Reading a minibinder interface one substitution at a time

The starting design is an 81-residue minibinder with three helices, and it rests its first and third helices against a STAS domain-containing protein from Aliiroseovarius. Every structure and outcome here is computed, with each substitution judged from a modelled complex rather than measured.

Target sequence: MVKSEYFPTSALLYQSLSGEIGLSQLGQLLPDLQDHPIPPGGYDALIDLSGATDIDCSFTGIATLVRARKARQKTHRPPNRIAIWAPGDLAFGTCRMLEQLSQGELVLDLAVVREEEEALAFLHRSERRLEILRDHLERAERNASAASA

Starting binder sequence: SGFELSKEDKRMFMEALDLIMDPPEPTEENLERVRRVLAMFRRVIRRFEDQGLEGSQLYREFVENKARAQELFERFEEALR

Co-folded model of the target and the binder:
Amino acid sequence: MVKSEYFPTSALLYQSLSGEIGLSQLGQLLPDLQDHPIPPGGYDALIDLSGATDIDCSFTGIATLVRARKARQKTHRPPNRIAIWAPGDLAFGTCRMLEQLSQGELVLDLAVVREEEEALAFLHRSERRLEILRDHLERAERNASAASA
Amino acid sequence: SGFELSKEDKRMFMEALDLIMDPPEPTEENLERVRRVLAMFRRVIRRFEDQGLEGSQLYREFVENKARAQELFERFEEALR
């Protein structure tokens, strides 16, 4: 299952992938915005794999994803930073392979980490827990909405 | 596992996918590009075999993609005759 939410006030795309992650969902590891204006300073993405129980991965599949995203970067602006929080061994190893294949190929900063605090730090956030970050993101959206009323 | 691909092998694999999935014109220069990726495939596959890793998924993927690159090489050779 994939859940996706963009927080425009904070310029942060959040994606949670849970359960068995198939080949058709590997593209969600390198997301970009389709339906939202990109702010002048760009945006970041957080990929939450803490609920992933299995990932159907192949070296060729990951390499194909990197190739597709390299071509896409010619016409679409990628995130400035992507933090992948992968506490499980399979998810971590898969995403490290993605990180290694992305080096020198993609224009973005990618970090694959086991701890949520590390992921948030990579995104230049001071929050130490995703639960706290989520509350802050939602409050920022509510405050922005109220200010425009 | 303890098997590790070098940065150059990874780069050559990416080049191989470019050639396989979006073949360029069959020129002598592009035939040489395909020849170079085939040399990489042969070298890496031999390393797997020397380490007894023929049962691995990564080995099978390299063998499969080598076959695709070999088919492309043969098509380029025929086109240049």

The binder's first helix lays F13, M14, L17 and M21 along the target helix carrying F59, T60, A63, T64, V66 and R67. Binder D18 forms a salt bridge with target R67, while binder K10 reaches target Q100 and L101. Binder L5, L58 and F62 gather around target F59, and binder E61 and N65 hydrogen-bond to target T60. Each variant is compared with the incumbent, the best design so far.

What does M12L do? Binder M12, in the first helix, has no lasting contact with the target.

Prediction: Affinity falls. Leucine makes no lasting contact either, but the binder shifts: its L5 leaves target F59 and its F3 meets target R96 and M97. The branched side chain may alter the binder's own packing.

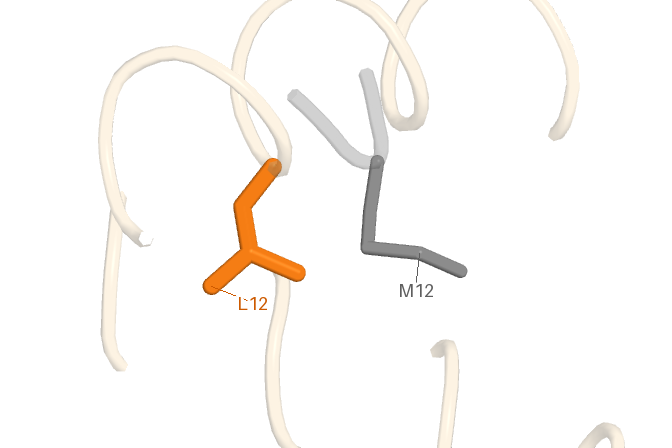
Close-up of M12L with the old side chain gray and the new one orange; target residues, blue in these views, are too distant to appear. In every panel, a dashed line is a polar contact in that particular model; a bond that most other predictions lack is treated as absent in the text.

How does M21R fare? Binder M21, in the first helix, lies against target T64 and R67.

Prediction: The variant binds much worse, and no reliable pose emerges. A positive charge beside target R67 is a likely cause.

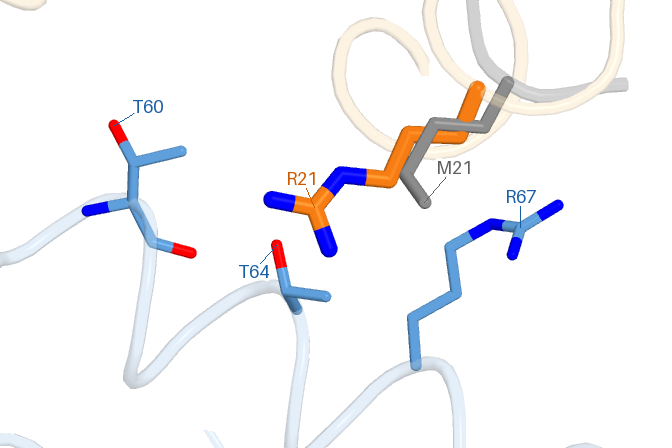
M21R overlaid on the earlier pose, with target T60, T64 and R67.

What about M14R? Binder M14, on the same helix, nestles against target A63, V66 and R67.

Prediction: This is highly damaging, leaving the binder's placement uncertain. Arginine probably suits neither the nonpolar A63 and V66 nor the like-charged R67.

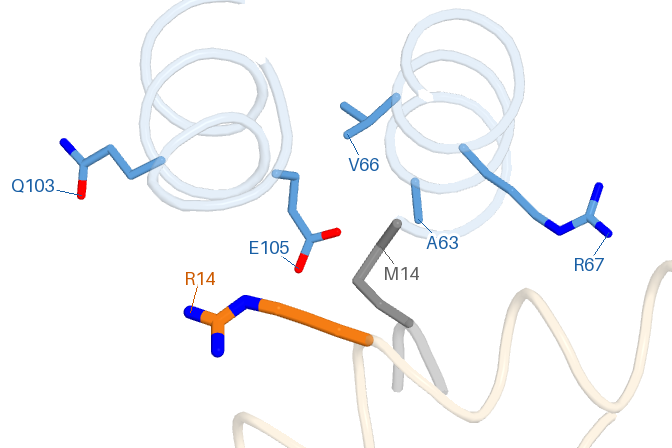
M14R overlaid on the earlier pose, with target A63, V66, R67, Q103 and E105.

What follows from K66F? Binder K66 sits in the third helix without a stable target contact.

Prediction: The change is advantageous, and K66F joins the incumbent. Phenylalanine also stays off the target, though binder M14 now touches target E105. Any benefit is presumably indirect, perhaps through packing between the binder's helices.

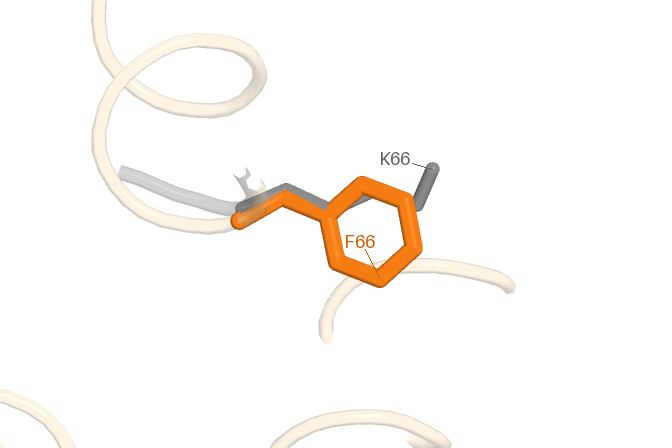
Close-up of K66F, with no target residue in range.

Does K7R matter? Binder K7, early in the first helix, makes no persistent target contact.

Prediction: It is tolerated, with affinity about level, and the incumbent stays. Arginine keeps the charge and likewise leaves the target alone.

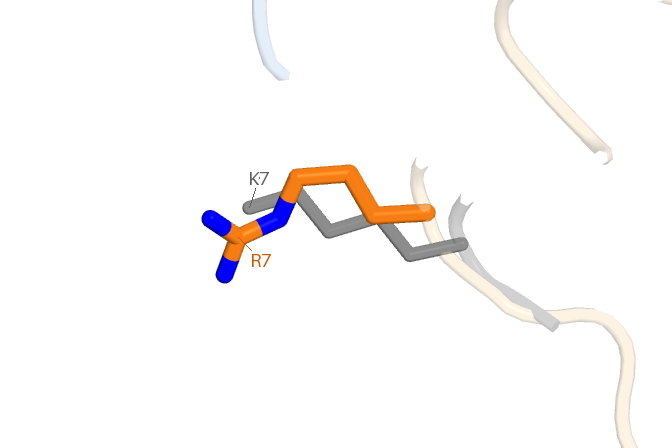
Close-up of K7R, with no target residue nearby.

And R81A? R81 is the binder's terminal residue, with no regular hold on the target.

Prediction: Affinity is essentially unchanged, so the substitution is not kept. Alanine gains no contact, and this end of the chain seems to contribute little.

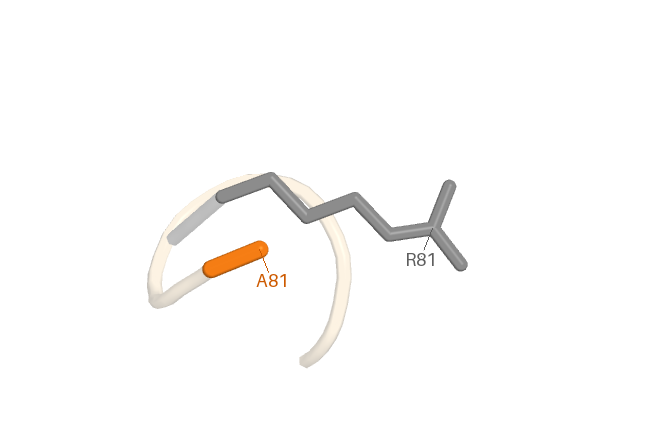
Close-up of R81A, with no target residue in view.

What happens with E61D? From the third helix, binder E61 touches target S58 and F59 and hydrogen-bonds to the F59 and T60 backbone and to the T60 side chain.

Prediction: The variant binds worse. Aspartate retains the S58 contact and the F59 backbone bond, but the T60 bonds disappear and the pose moves. With the same charge and one carbon fewer, it apparently cannot reach all of glutamate's partners.

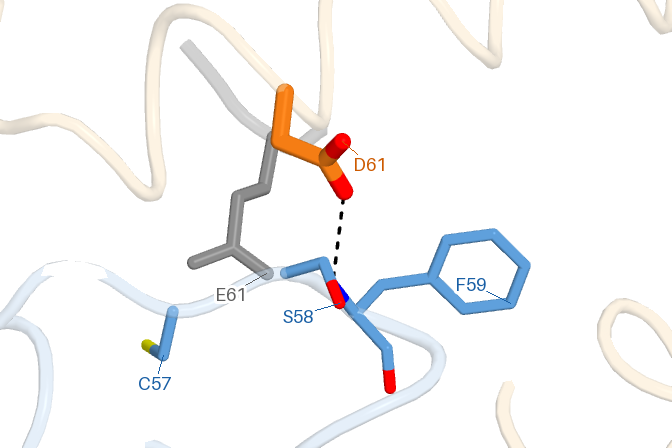
E61D with the old binder overlaid on the new pose, showing target C57, S58 and F59.

How does D18P turn out? Binder D18, within the first helix, pairs its charge with target R67.

Prediction: Affinity drops sharply, with no dependable pose. Proline removes the salt bridge and tends to disrupt helices, and either effect could be responsible.

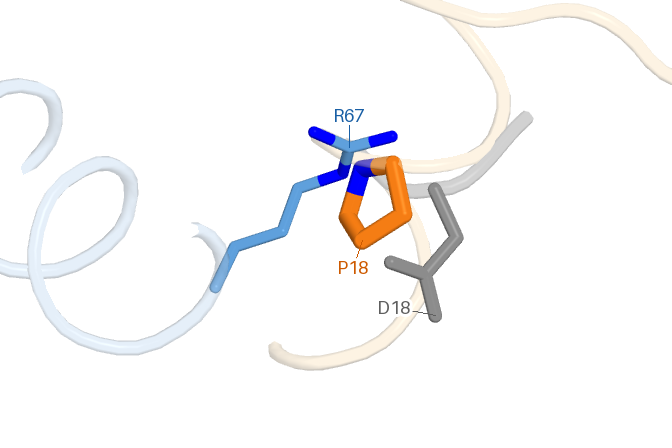
D18P overlaid on the earlier pose, with target R67.

What is the effect of A39P? Binder A39 belongs to the second helix, away from the interface.

Prediction: Affinity is much lower. Proline does not touch the target, yet binder K10 loses its bond to target Q100 and binder F13 parts from target T60. A distorted second helix may support the binding face less well.

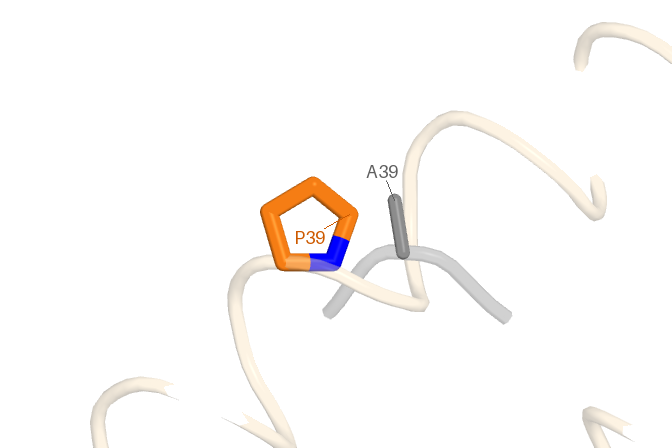
Close-up of A39P, with no target residue close enough to draw.

Where does L17I lead? Binder L17, in the first helix, rests on target A63.

Prediction: The swap is severely damaging. Isoleucine touches target F59 and T60 as well as A63, but the pose changes, separating binder L5 from target F59 and binder K10 from its bond to target Q100. Branching nearer the backbone probably fits poorly here, however many neighbors the side chain gains.

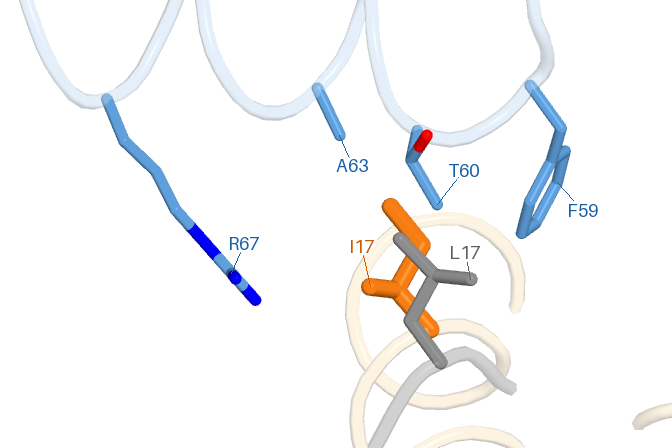
L17I with the old binder overlaid on the new pose, showing target F59, T60, A63 and R67.

What comes of F48M? Binder F48, in the second helix, has no sustained target contact.

Prediction: Affinity rises, and the incumbent becomes K66F+F48M. Methionine does not engage the target either, so the contacts offer no explanation. Its flexibility might ease packing within the binder.

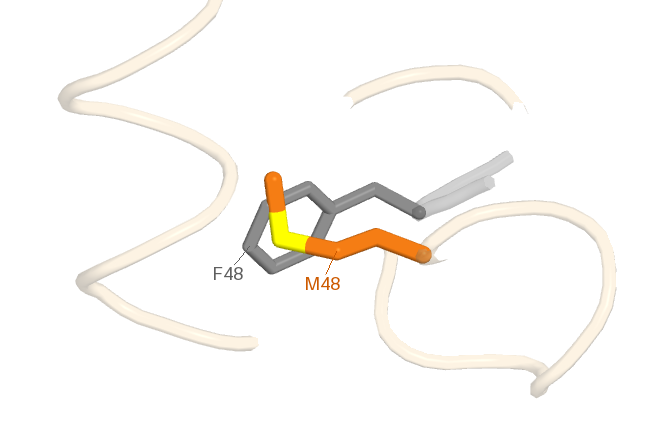
Close-up of F48M, with no target residue in range.

What does F13W do? Binder F13 sets its ring against target F59, T60 and A63.

Prediction: Binding is far worse, and the complex has no trustworthy arrangement. Tryptophan is still aromatic, but its larger ring system may not fit.

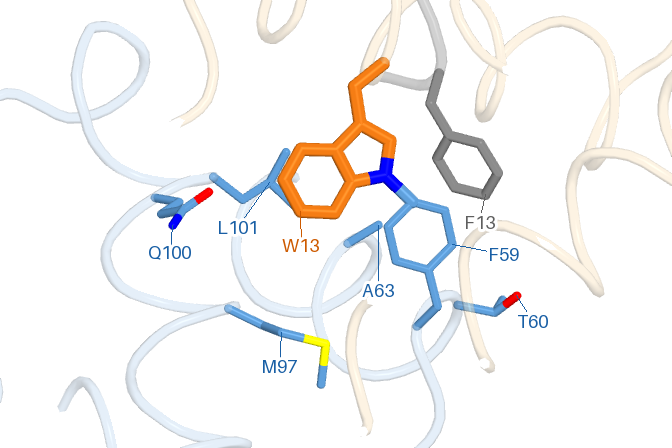
Close-up of F13W with target F59, T60, A63, M97, Q100 and L101.

How about Q57M? Binder Q57, in the third helix, only grazes target C57 and S58.

Prediction: Affinity falls steeply. Methionine brushes the same residues just as lightly, so the contacts do not account for the loss.

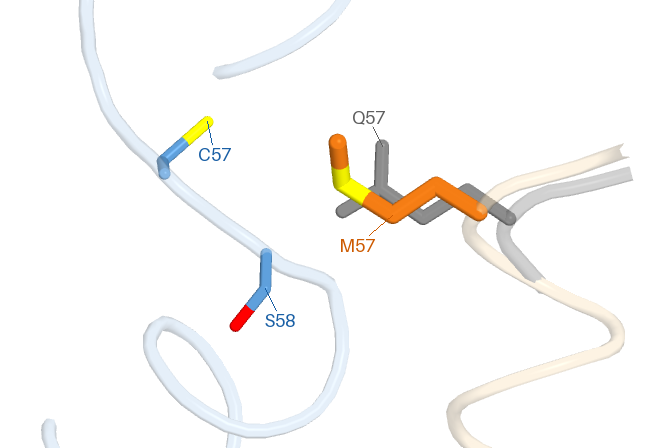
Close-up of Q57M with target C57 and S58.

What happens with F13V? The incumbent's F13, in the first helix, covers target F59, T60 and A63.

Prediction: This greatly reduces affinity. Valine touches target L101 instead, and the binder repositions, its K10 losing target Q100 and L101. Valine is nonpolar but seems too small to stand in for the ring.

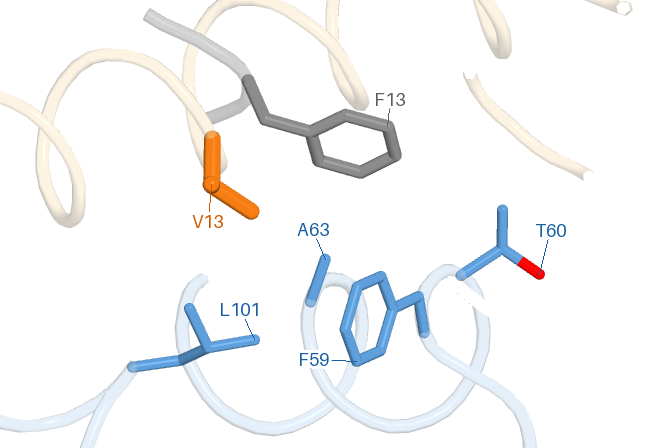
Close-up of F13V with target F59, T60, A63 and L101.

And F13N? Asparagine replaces the same binder ring beside target F59, T60 and A63.

Prediction: The variant is far worse, with no credible pose. Larger, smaller and polar replacements all fare badly, suggesting that the site favors phenylalanine's particular shape and nonpolar surface.

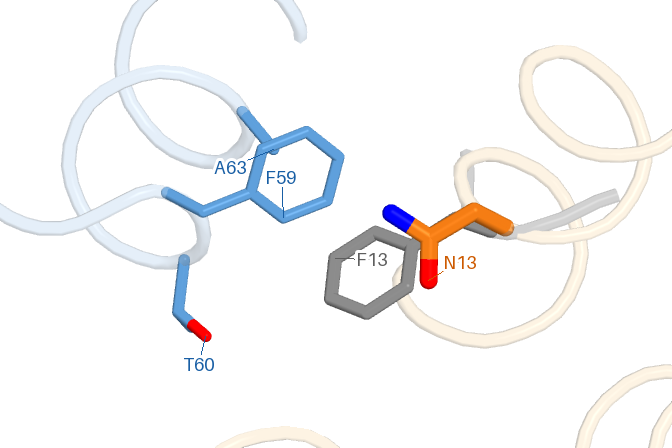
F13N overlaid on the earlier pose, with target F59, T60 and A63.

How does M21K fare? The incumbent still has methionine here, beside target T64 and R67.

Prediction: Affinity is much lower, and the pose is unresolved. Lysine echoes arginine, supporting the inference that positive charge is unwelcome near target R67.

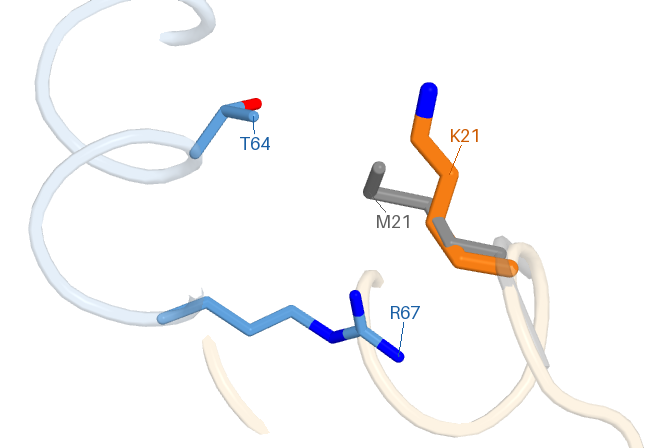
Close-up of M21K with target T64 and R67.

What is the effect of K10Y? Binder K10, in the first helix, hydrogen-bonds to target Q100 and leans on L101.

Prediction: The substitution enhances affinity and is carried forward. Tyrosine gives up the hydrogen bond but lies against target F59, Q100 and L101. Its broad ring probably covers this largely nonpolar patch better than lysine does.

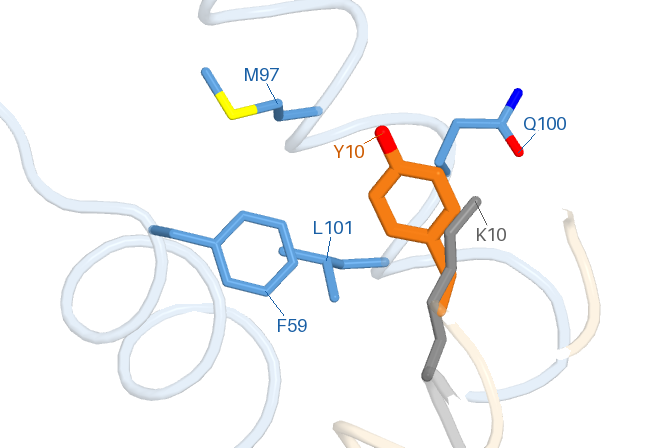
Close-up of K10Y with target F59, M97, Q100 and L101.

The best design overall is K10Y+F48M+K66F, predicted to bind far better than the start, with a confidently modelled interface. Of its substitutions, only K10Y directly touches the target.

Final binder sequence: SGFELSKEDYRMFMEALDLIMDPPEPTEENLERVRRVLAMFRRVIRRMEDQGLEGSQLYREFVENFARAQELFERFEEALR

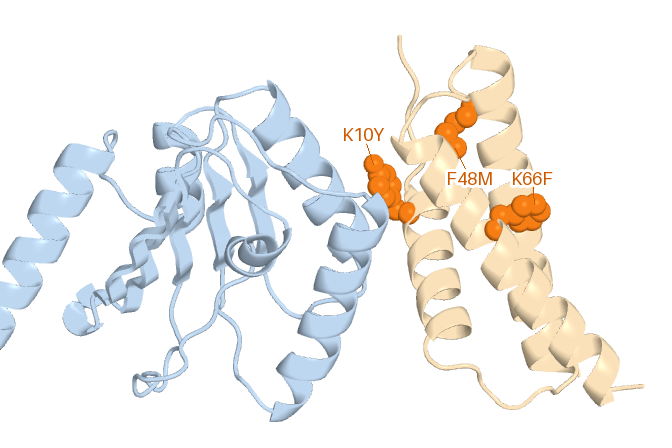
The final complex, with the target pale blue, the binder pale orange and the substituted side chains as orange spheres.

For this target, the predictions favor a nonpolar face around its F59 and A63: tyrosine at binder position 10, phenylalanine at 13, methionine at 14 and leucine at 17. Binder L5, L58 and F62 complete the modelled cover of target F59, though they are untested. Beside target R67, the favored arrangement is uncharged methionine at binder position 21 and aspartate at 18, although only proline was compared with the latter. At binder position 61, glutamate is preferred for its reach to the target's F59 and T60 backbone, with the untested binder N65 also bonding to T60.

The predictions argue against positive charge at binder positions 14 and 21, reshaping the side chains at 13 and 17, shortening 61, and placing proline inside the helices. Positions with little or no target contact also deserve care: the models favor keeping binder M12 and Q57, and adopting M48 and F66.